Mutating a nanobody against a Lachnospiraceae helix-turn-helix protein

The target is a DNA-binding helix-turn-helix protein from Lachnospiraceae: MKKKYPVIDIKKTGQNIKHIMQMRRMTVKDVQEFLELSTPQSIYHWFDGRNLPTVDNLYALSELFRVPVDALIIGNREFEYGYLEGAAYQRVIIYYQKIMQLKAG

The starting nanobody, numbered sequentially along its chain: EVQLVESGGGLVQAGGSLRLSCAASGFTSSNALMTWYRQAPGKEREWVAAIFASGSANYADSVKGRFTISRDNSKNTVYLQMNSLKPEDTAVYYCNVLRKRRGPGVYNYWGQGTQVTVSS

Modelled complex:
Amino acid sequence: MKKKYPVIDIKKTGQNIKHIMQMRRMTVKDVQEFLELSTPQSIYHWFDGRNLPTVDNLYALSELFRVPVDALIIGNREFEYGYLEGAAYQRVIIYYQKIMQLKAG
Amino acid sequence: EVQLVESGGGLVQAGGSLRLSCAASGFTSSNALMTWYRQAPGKEREWVAAIFASGSANYADSVKGRFTISRDNSKNTVYLQMNSLKPEDTAVYYCNVLRKRRGPGVYNYWGQGTQVTVSS
């Protein structure tokens, strides 16, 4: 079987970031200031699917949201569909947060 | 050297109040996310409250309405005012600071913790 070429879904990635911000009650201004962005436009462009965050910004967002970078990026791999709402997704988030707690100690 | 020093813990009766402080040294806290966590014996560390540089604050449901987080950027200090304390609030309280690096990643600093004990 041919292996499907991996592609990032820019729109779904931006909507995933937006969803996480809504659930965590973080504003665009909060994230803009944390990431030290001069304007909020980059964040709105992520939401609209115009741009992806930079790798540096994804890494910082991973720390801010306390989720692995892979939980931010949505792609075309079959195991990623439904990722935002699935029980497996929640278990991945819980594991990551437990790992982060160990790093604190 | 970066340090976070928590203070203000102690023994208090149920219904009482305490104010925790977290003083940061060795960096400016502008644009930092400052967070309080707590850990009771035998339990996992639990997120309590966080405050952004803008003053935007969020709280865990278990403390909402009783605890208030605030910050004084001139003193590089964050506070947690804890009112209407309950025995289940008994824990070591930890201060955490996240700040964006100029390069990849973030700075992630933890304090040593301060004990809060609420007796019935």

All structures and outcomes here are computational predictions, not experimental measurements.

The first mutant changes asparagine 31 to aspartate in CDR1, which is predicted to be severely damaging. The asparagine only brushes the target's Glu33, Phe34 and Glu36, yet the mutant has no reliable placement. A negative charge beside two glutamates is the likely problem.

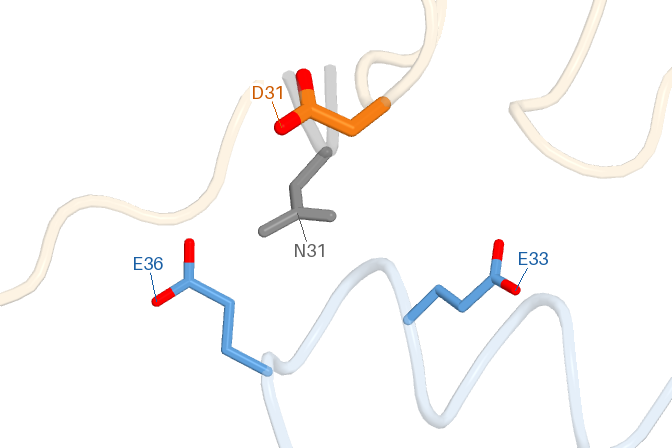
Asparagine 31 to aspartate near the target's Glu33 and Glu36, with the old side chain gray, the new one orange and target residues blue. These views use one predicted model apiece and draw its polar contacts as dashes; the text follows the consensus of the predictions, so the two can differ.

With serine 56 to threonine in CDR2 and asparagine 108 to arginine in CDR3, the modelled interaction gets stronger. Threonine keeps the serine's hydrogen bond to the target's Asp30 and adds packing there. Where the asparagine hydrogen-bonded to the target's Glu63, arginine forms a salt bridge and also bonds to its backbone. This mutant cannot separate the two contributions, and both mutations enter the best design so far.

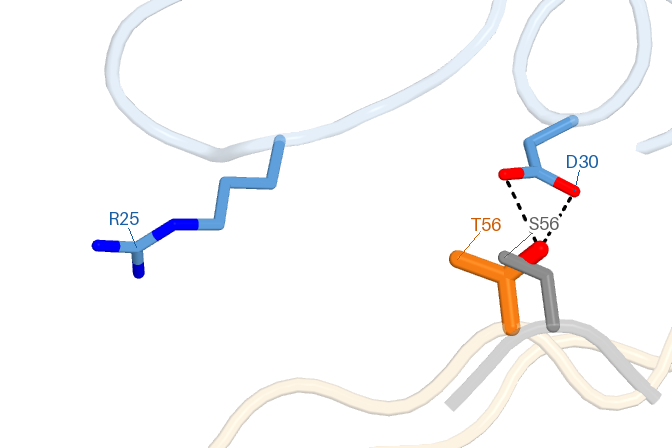
Serine 56 to threonine, with the target's Arg25 and Asp30.

Leucine 98 to phenylalanine, in CDR3, is predicted to be very damaging. The leucine lies against the target's Phe34 and Glu63, and without it the nanobody finds no convincing pose. A rigid ring may not fit that space.

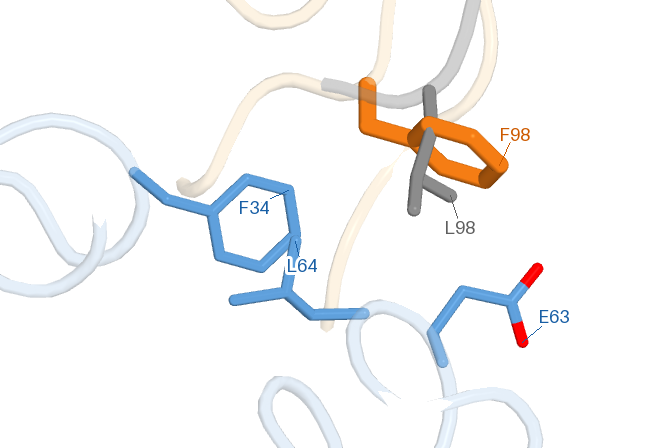
Leucine 98 to phenylalanine beside the target's Phe34, Glu63 and Leu64.

Changing phenylalanine 52 to tyrosine in CDR2 weakens the modelled interaction. Phenylalanine packs against the target's Met26, Asp30 and Leu64; tyrosine keeps only Met26 and picks up Arg24. The binder's Thr56 also loses its hydrogen bond to Asp30. The hydroxyl probably sits poorly in this partly hydrophobic patch and displaces the ring.

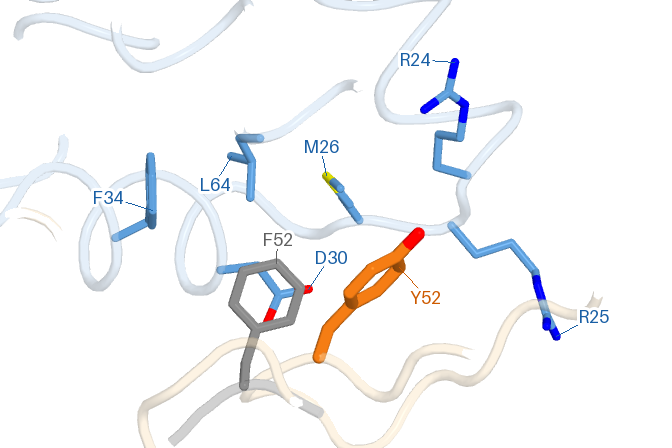
Phenylalanine 52 to tyrosine among the target's Arg24, Met26, Asp30 and Leu64.

In CDR1, leucine 33 to tyrosine is predicted to be advantageous. In the current model the leucine scarcely reaches the target's Leu64, whereas tyrosine rests on both Leu64 and Phe34. The larger side chain seems to cover hydrophobic surface that was underused, and Tyr33 joins the best design so far.

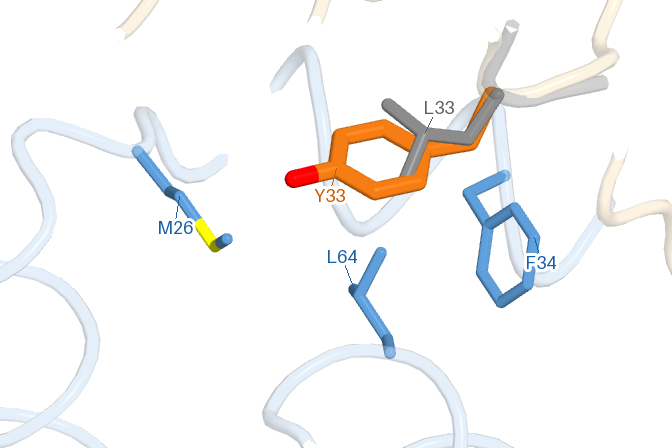
Leucine 33 to tyrosine, with the target's Met26, Phe34 and Leu64.

The modelled interaction gets much weaker with phenylalanine 52 to alanine in CDR2. Removing the ring takes away its packing against the target's Met26, Asp30 and Leu64, and no dependable pose remains. Together with the tyrosine result, this suggests the site needs bulk without a polar tip.

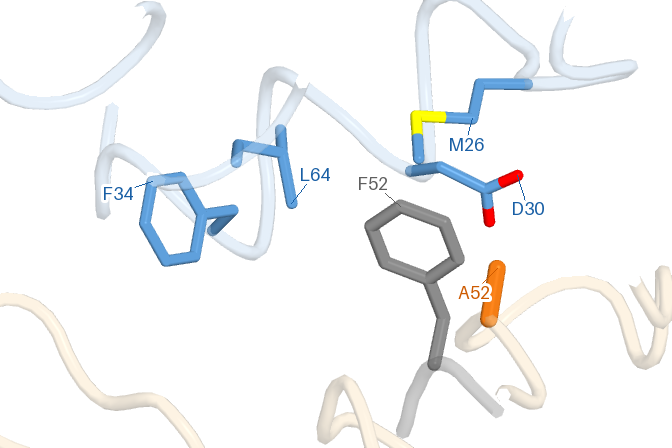
Phenylalanine 52 to alanine, facing the target's Met26, Asp30, Phe34 and Leu64.

Valine 106 to tryptophan, in CDR3, is predicted to do severe damage. Valine sits against Ala60 and Glu63 on a target helix, and the mutant cannot be placed with confidence. There is probably too little room for an indole so close to the helix.

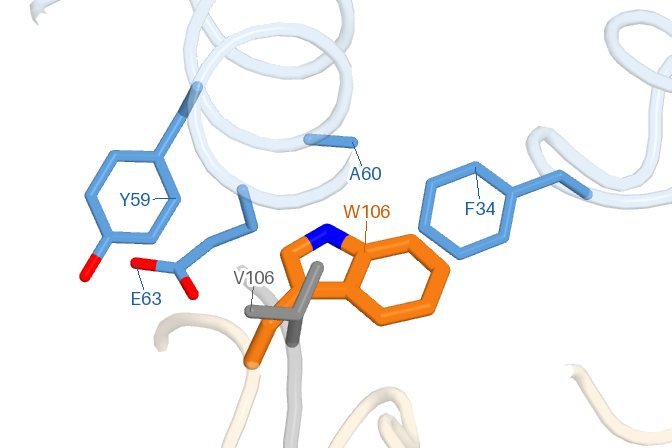
Valine 106 to tryptophan next to the target's Tyr59, Ala60 and Glu63.

Returning threonine 56 to serine in CDR2 is predicted to be tolerated, with no real change. Serine gives up the packing on the target's Asp30 but retains the hydrogen bond. The methyl group thus appears dispensable, which points to Arg108 as the likelier source of the earlier paired gain. The best design so far keeps threonine.

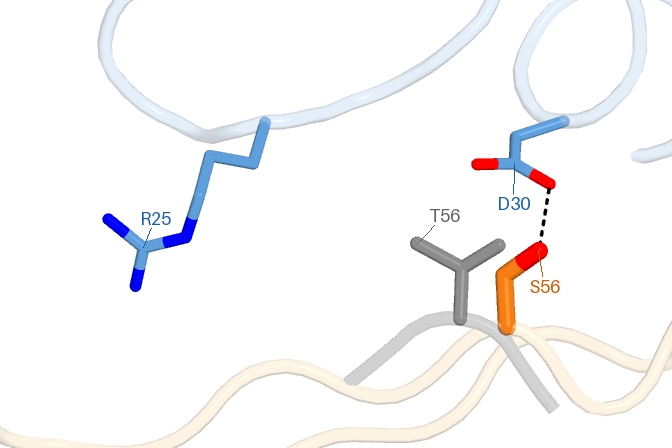
Threonine 56 to serine near the target's Arg25 and Asp30.

When CDR3 takes lysine 100 to glutamine, the modelled interaction gets far weaker. Lysine lays its chain against the target's Leu35 and Ala60 and forms a salt bridge with its Asp56. The shorter, neutral glutamine merely grazes the target's Phe34, Leu35 and Glu36. Reach and charge go together here, and either may matter.

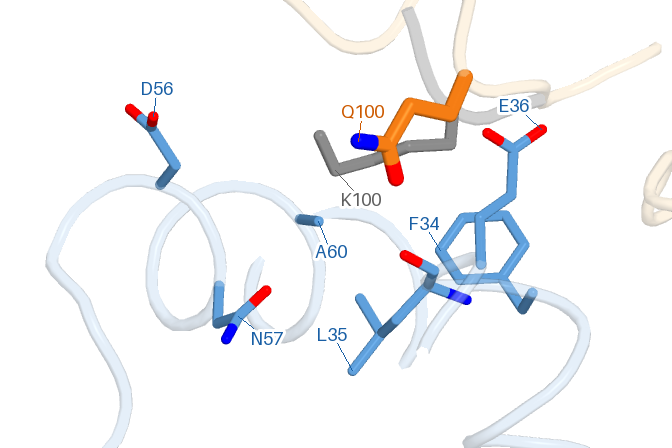
Lysine 100 to glutamine, with the target's Leu35, Glu36, Asp56 and Ala60.

Combining leucine 98 to phenylalanine with valine 106 to phenylalanine, both in CDR3, is predicted to be heavily damaging. Both rings find contacts, but shifted ones: position 98 trades the target's Leu64 for Ala60, and position 106 leaves Glu63 while gaining the target's Asp56 and Tyr59. The binder's Arg108 loses its bond to the Glu63 backbone. Crowding is plausible, but Phe98 was already very costly alone, so the share due to Phe106 is unknown.

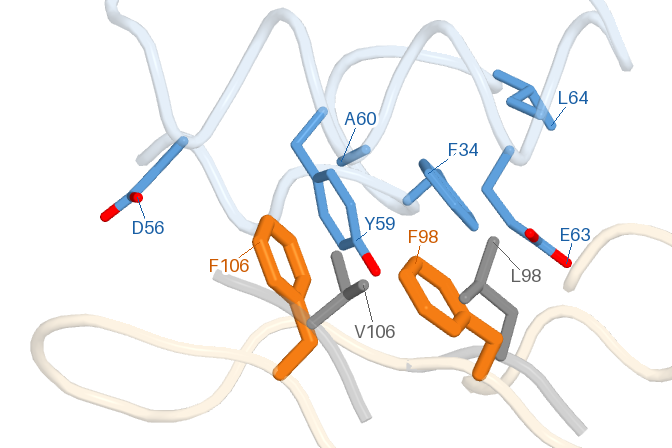
Leucine 98 and valine 106 to phenylalanine, with the target's Phe34, Tyr59, Ala60, Glu63 and Leu64.

Threonine 56 to lysine in CDR2 sharply weakens the modelled interaction. Although opposite in charge to the target's Asp30, lysine abandons that residue, instead lying against the target's Arg25 and bonding to its backbone. A short hydroxyl side chain seems to have the right reach for Asp30, while lysine ends up beside another positive charge.

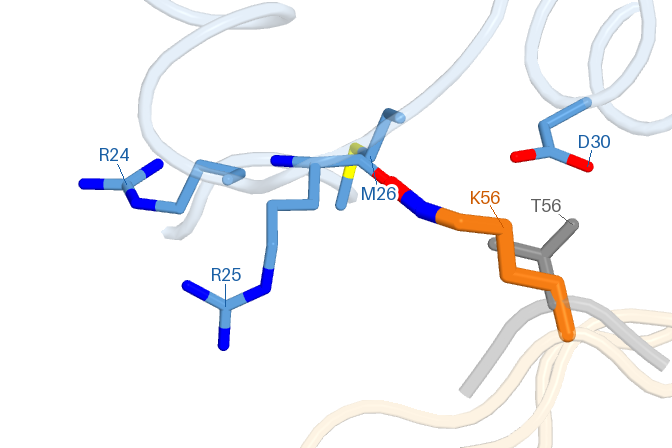
Threonine 56 to lysine among the target's Arg24, Arg25, Met26 and Asp30.

Asparagine 58 to glutamate, also in CDR2, is predicted to be advantageous. A hydrogen bond to the backbone of the target's Arg24 gives way to a salt bridge with that arginine. An acid plausibly suits this basic spot, where Arg25 is the next target residue. The binder's Asn31 also gains hydrogen bonds to the target's Glu36 and Phe34 backbone. Glu58 is carried into the best design so far.

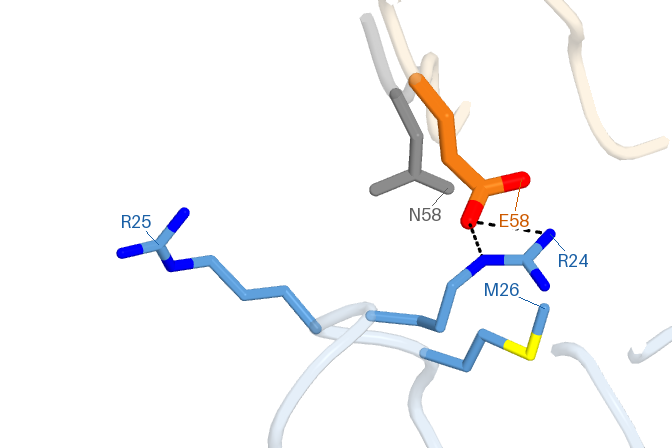
Asparagine 58 to glutamate beside the target's Arg24, Arg25 and Met26.

The modelled interaction stays about level with arginine 99 to glutamate and arginine 102 to glycine, both in CDR3. Position 99 hardly meets the target's Phe34 either way. Arg102 bonds to the backbone of the target's Glu36, and glycine still bonds to Glu36 through its own backbone. Neither positive charge looks essential, though they are only changed together. The pair is not kept.

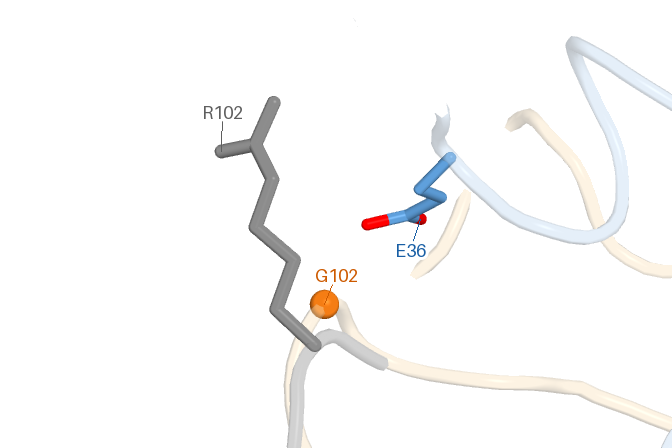
Arginine 102 to glycine near the target's Glu36.

Lysine 100 to arginine in CDR3 is predicted to be tolerated, without a gain. Arginine preserves the salt bridge to the target's Asp56 and the packing on Leu35 and Ala60, adding hydrogen bonds to Asn57 and the Leu35 backbone. Either long, positive side chain apparently serves, and lysine stays.

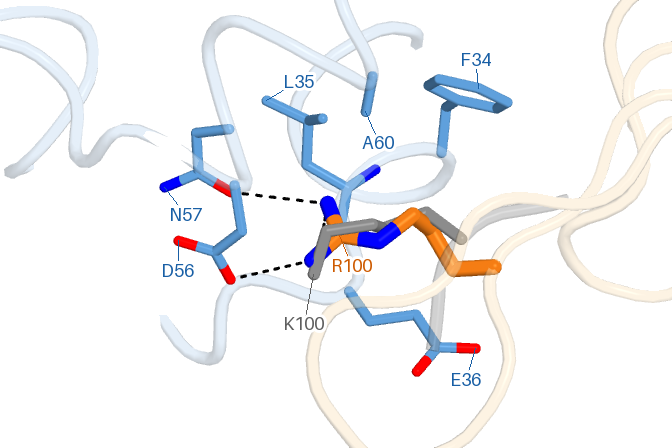
Lysine 100 to arginine, with the target's Leu35, Asp56, Asn57 and Ala60.

Proline 104 to glycine with tyrosine 107 to phenylalanine, both in CDR3, leaves the modelled interaction essentially unchanged. Position 104 only skims the target's Asp56 before and after, and position 107 has no consistent contact. The binder's Asn31 loses its hydrogen bonds to the target's Phe34 and Glu36 at no evident cost. Neither mutation is retained.

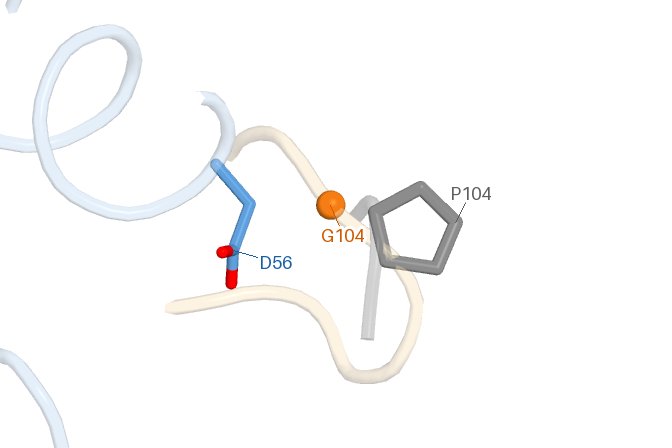
Proline 104 to glycine beside the target's Asp56.

In CDR2, serine 54 to aspartate is predicted to be severely damaging. Serine hydrogen-bonds to the target's Asp30, and the mutant has no trustworthy pose. Replacing a hydrogen-bond donor with a second carboxylate most likely turns attraction into repulsion.

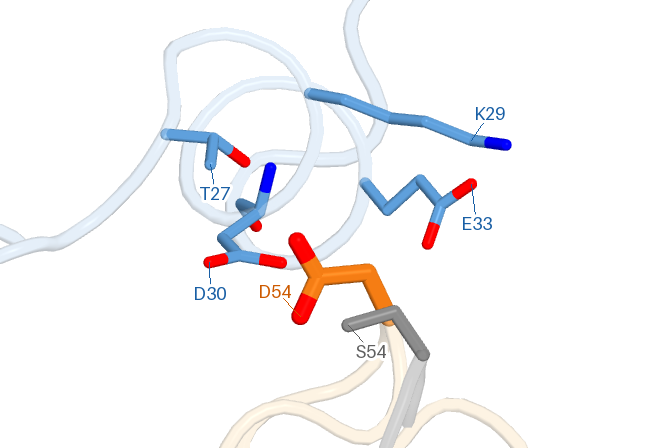
Serine 54 to aspartate, laid onto the earlier design's pose, with the target's Thr27, Lys29, Asp30 and Glu33.

Arginine 102 to tyrosine, in CDR3, makes the modelled interaction weaker. The hydrogen bond to the backbone of the target's Glu36 disappears, and tyrosine makes only glancing contact there. Since glycine kept a bond to Glu36 and was tolerated in its pair, the lost bond or the ring's bulk is a likelier cause than the lost charge.

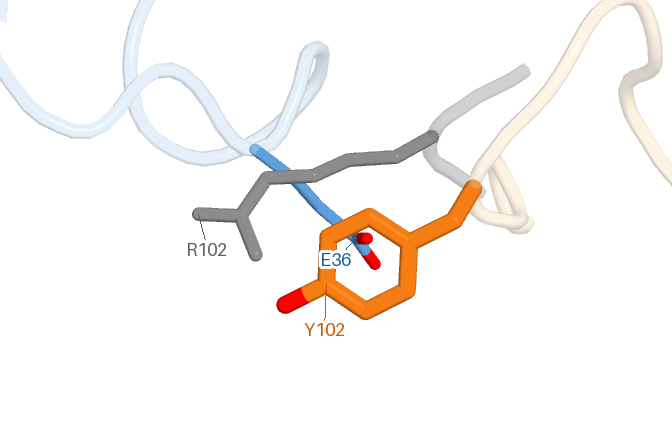
Arginine 102 to tyrosine near the target's Glu36.

Serine 29 to threonine in CDR1 is predicted to be damaging. Serine is just within reach of the target's Glu36, while threonine has no lasting contact. The binder's Asn31 loses its hydrogen bonds too, but that was harmless in other mutants, so the contacts do not explain the result.

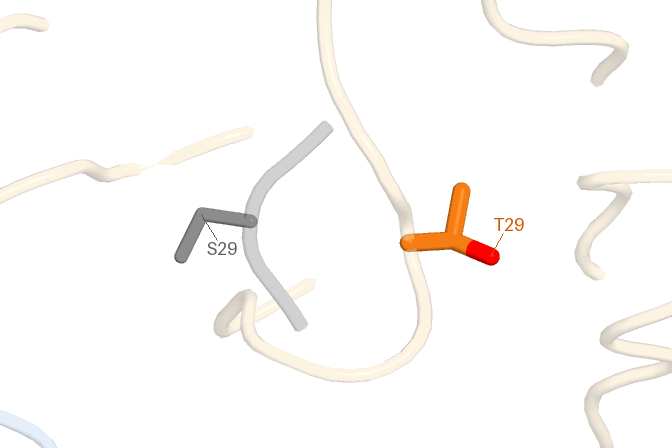
Serine 29 to threonine, with the old binder laid onto the new pose and no target residue close enough to draw.

The best design overall carries leucine 33 to tyrosine, serine 56 to threonine, asparagine 58 to glutamate and asparagine 108 to arginine. Its modelled interaction is far stronger than the starting design's, though the predicted interface is only moderately confident.

Its sequence is: EVQLVESGGGLVQAGGSLRLSCAASGFTSSNAYMTWYRQAPGKEREWVAAIFASGTAEYADSVKGRFTISRDNSKNTVYLQMNSLKPEDTAVYYCNVLRKRRGPGVYRYWGQGTQVTVSS

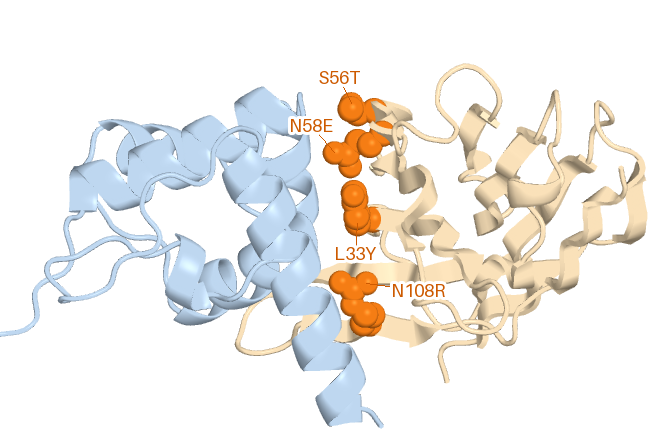
The whole final complex, with the target pale blue, the binder pale orange and the side chains that differ from the start as orange spheres.

For this target, the predictions favor a closely fitted hydrophobic centre. The binder's Tyr33, Phe52 and Leu98 cover the target's Met26, Phe34 and Leu64, while the compact Val106 rests on the helix bearing Ala60. Around that centre, they favor matched polar partners on the binder: a long positive side chain at 100 for the target's Asp56, arginine at 108 for Glu63, glutamate at 58 for Arg24, and small hydroxyl side chains at 54 and 56 for Asp30. Binder positions 99, 104 and 107 appear more forgiving, although they were only tested in pairs.

The predictions argue against acids at binder positions 31 and 54, which face target carboxylates, and against phenylalanine at 98 or tryptophan at 106. They also disfavor shrinking Phe52 or giving it a hydroxyl, as well as lysine at 56, glutamine at 100, tyrosine at 102 and threonine at 29.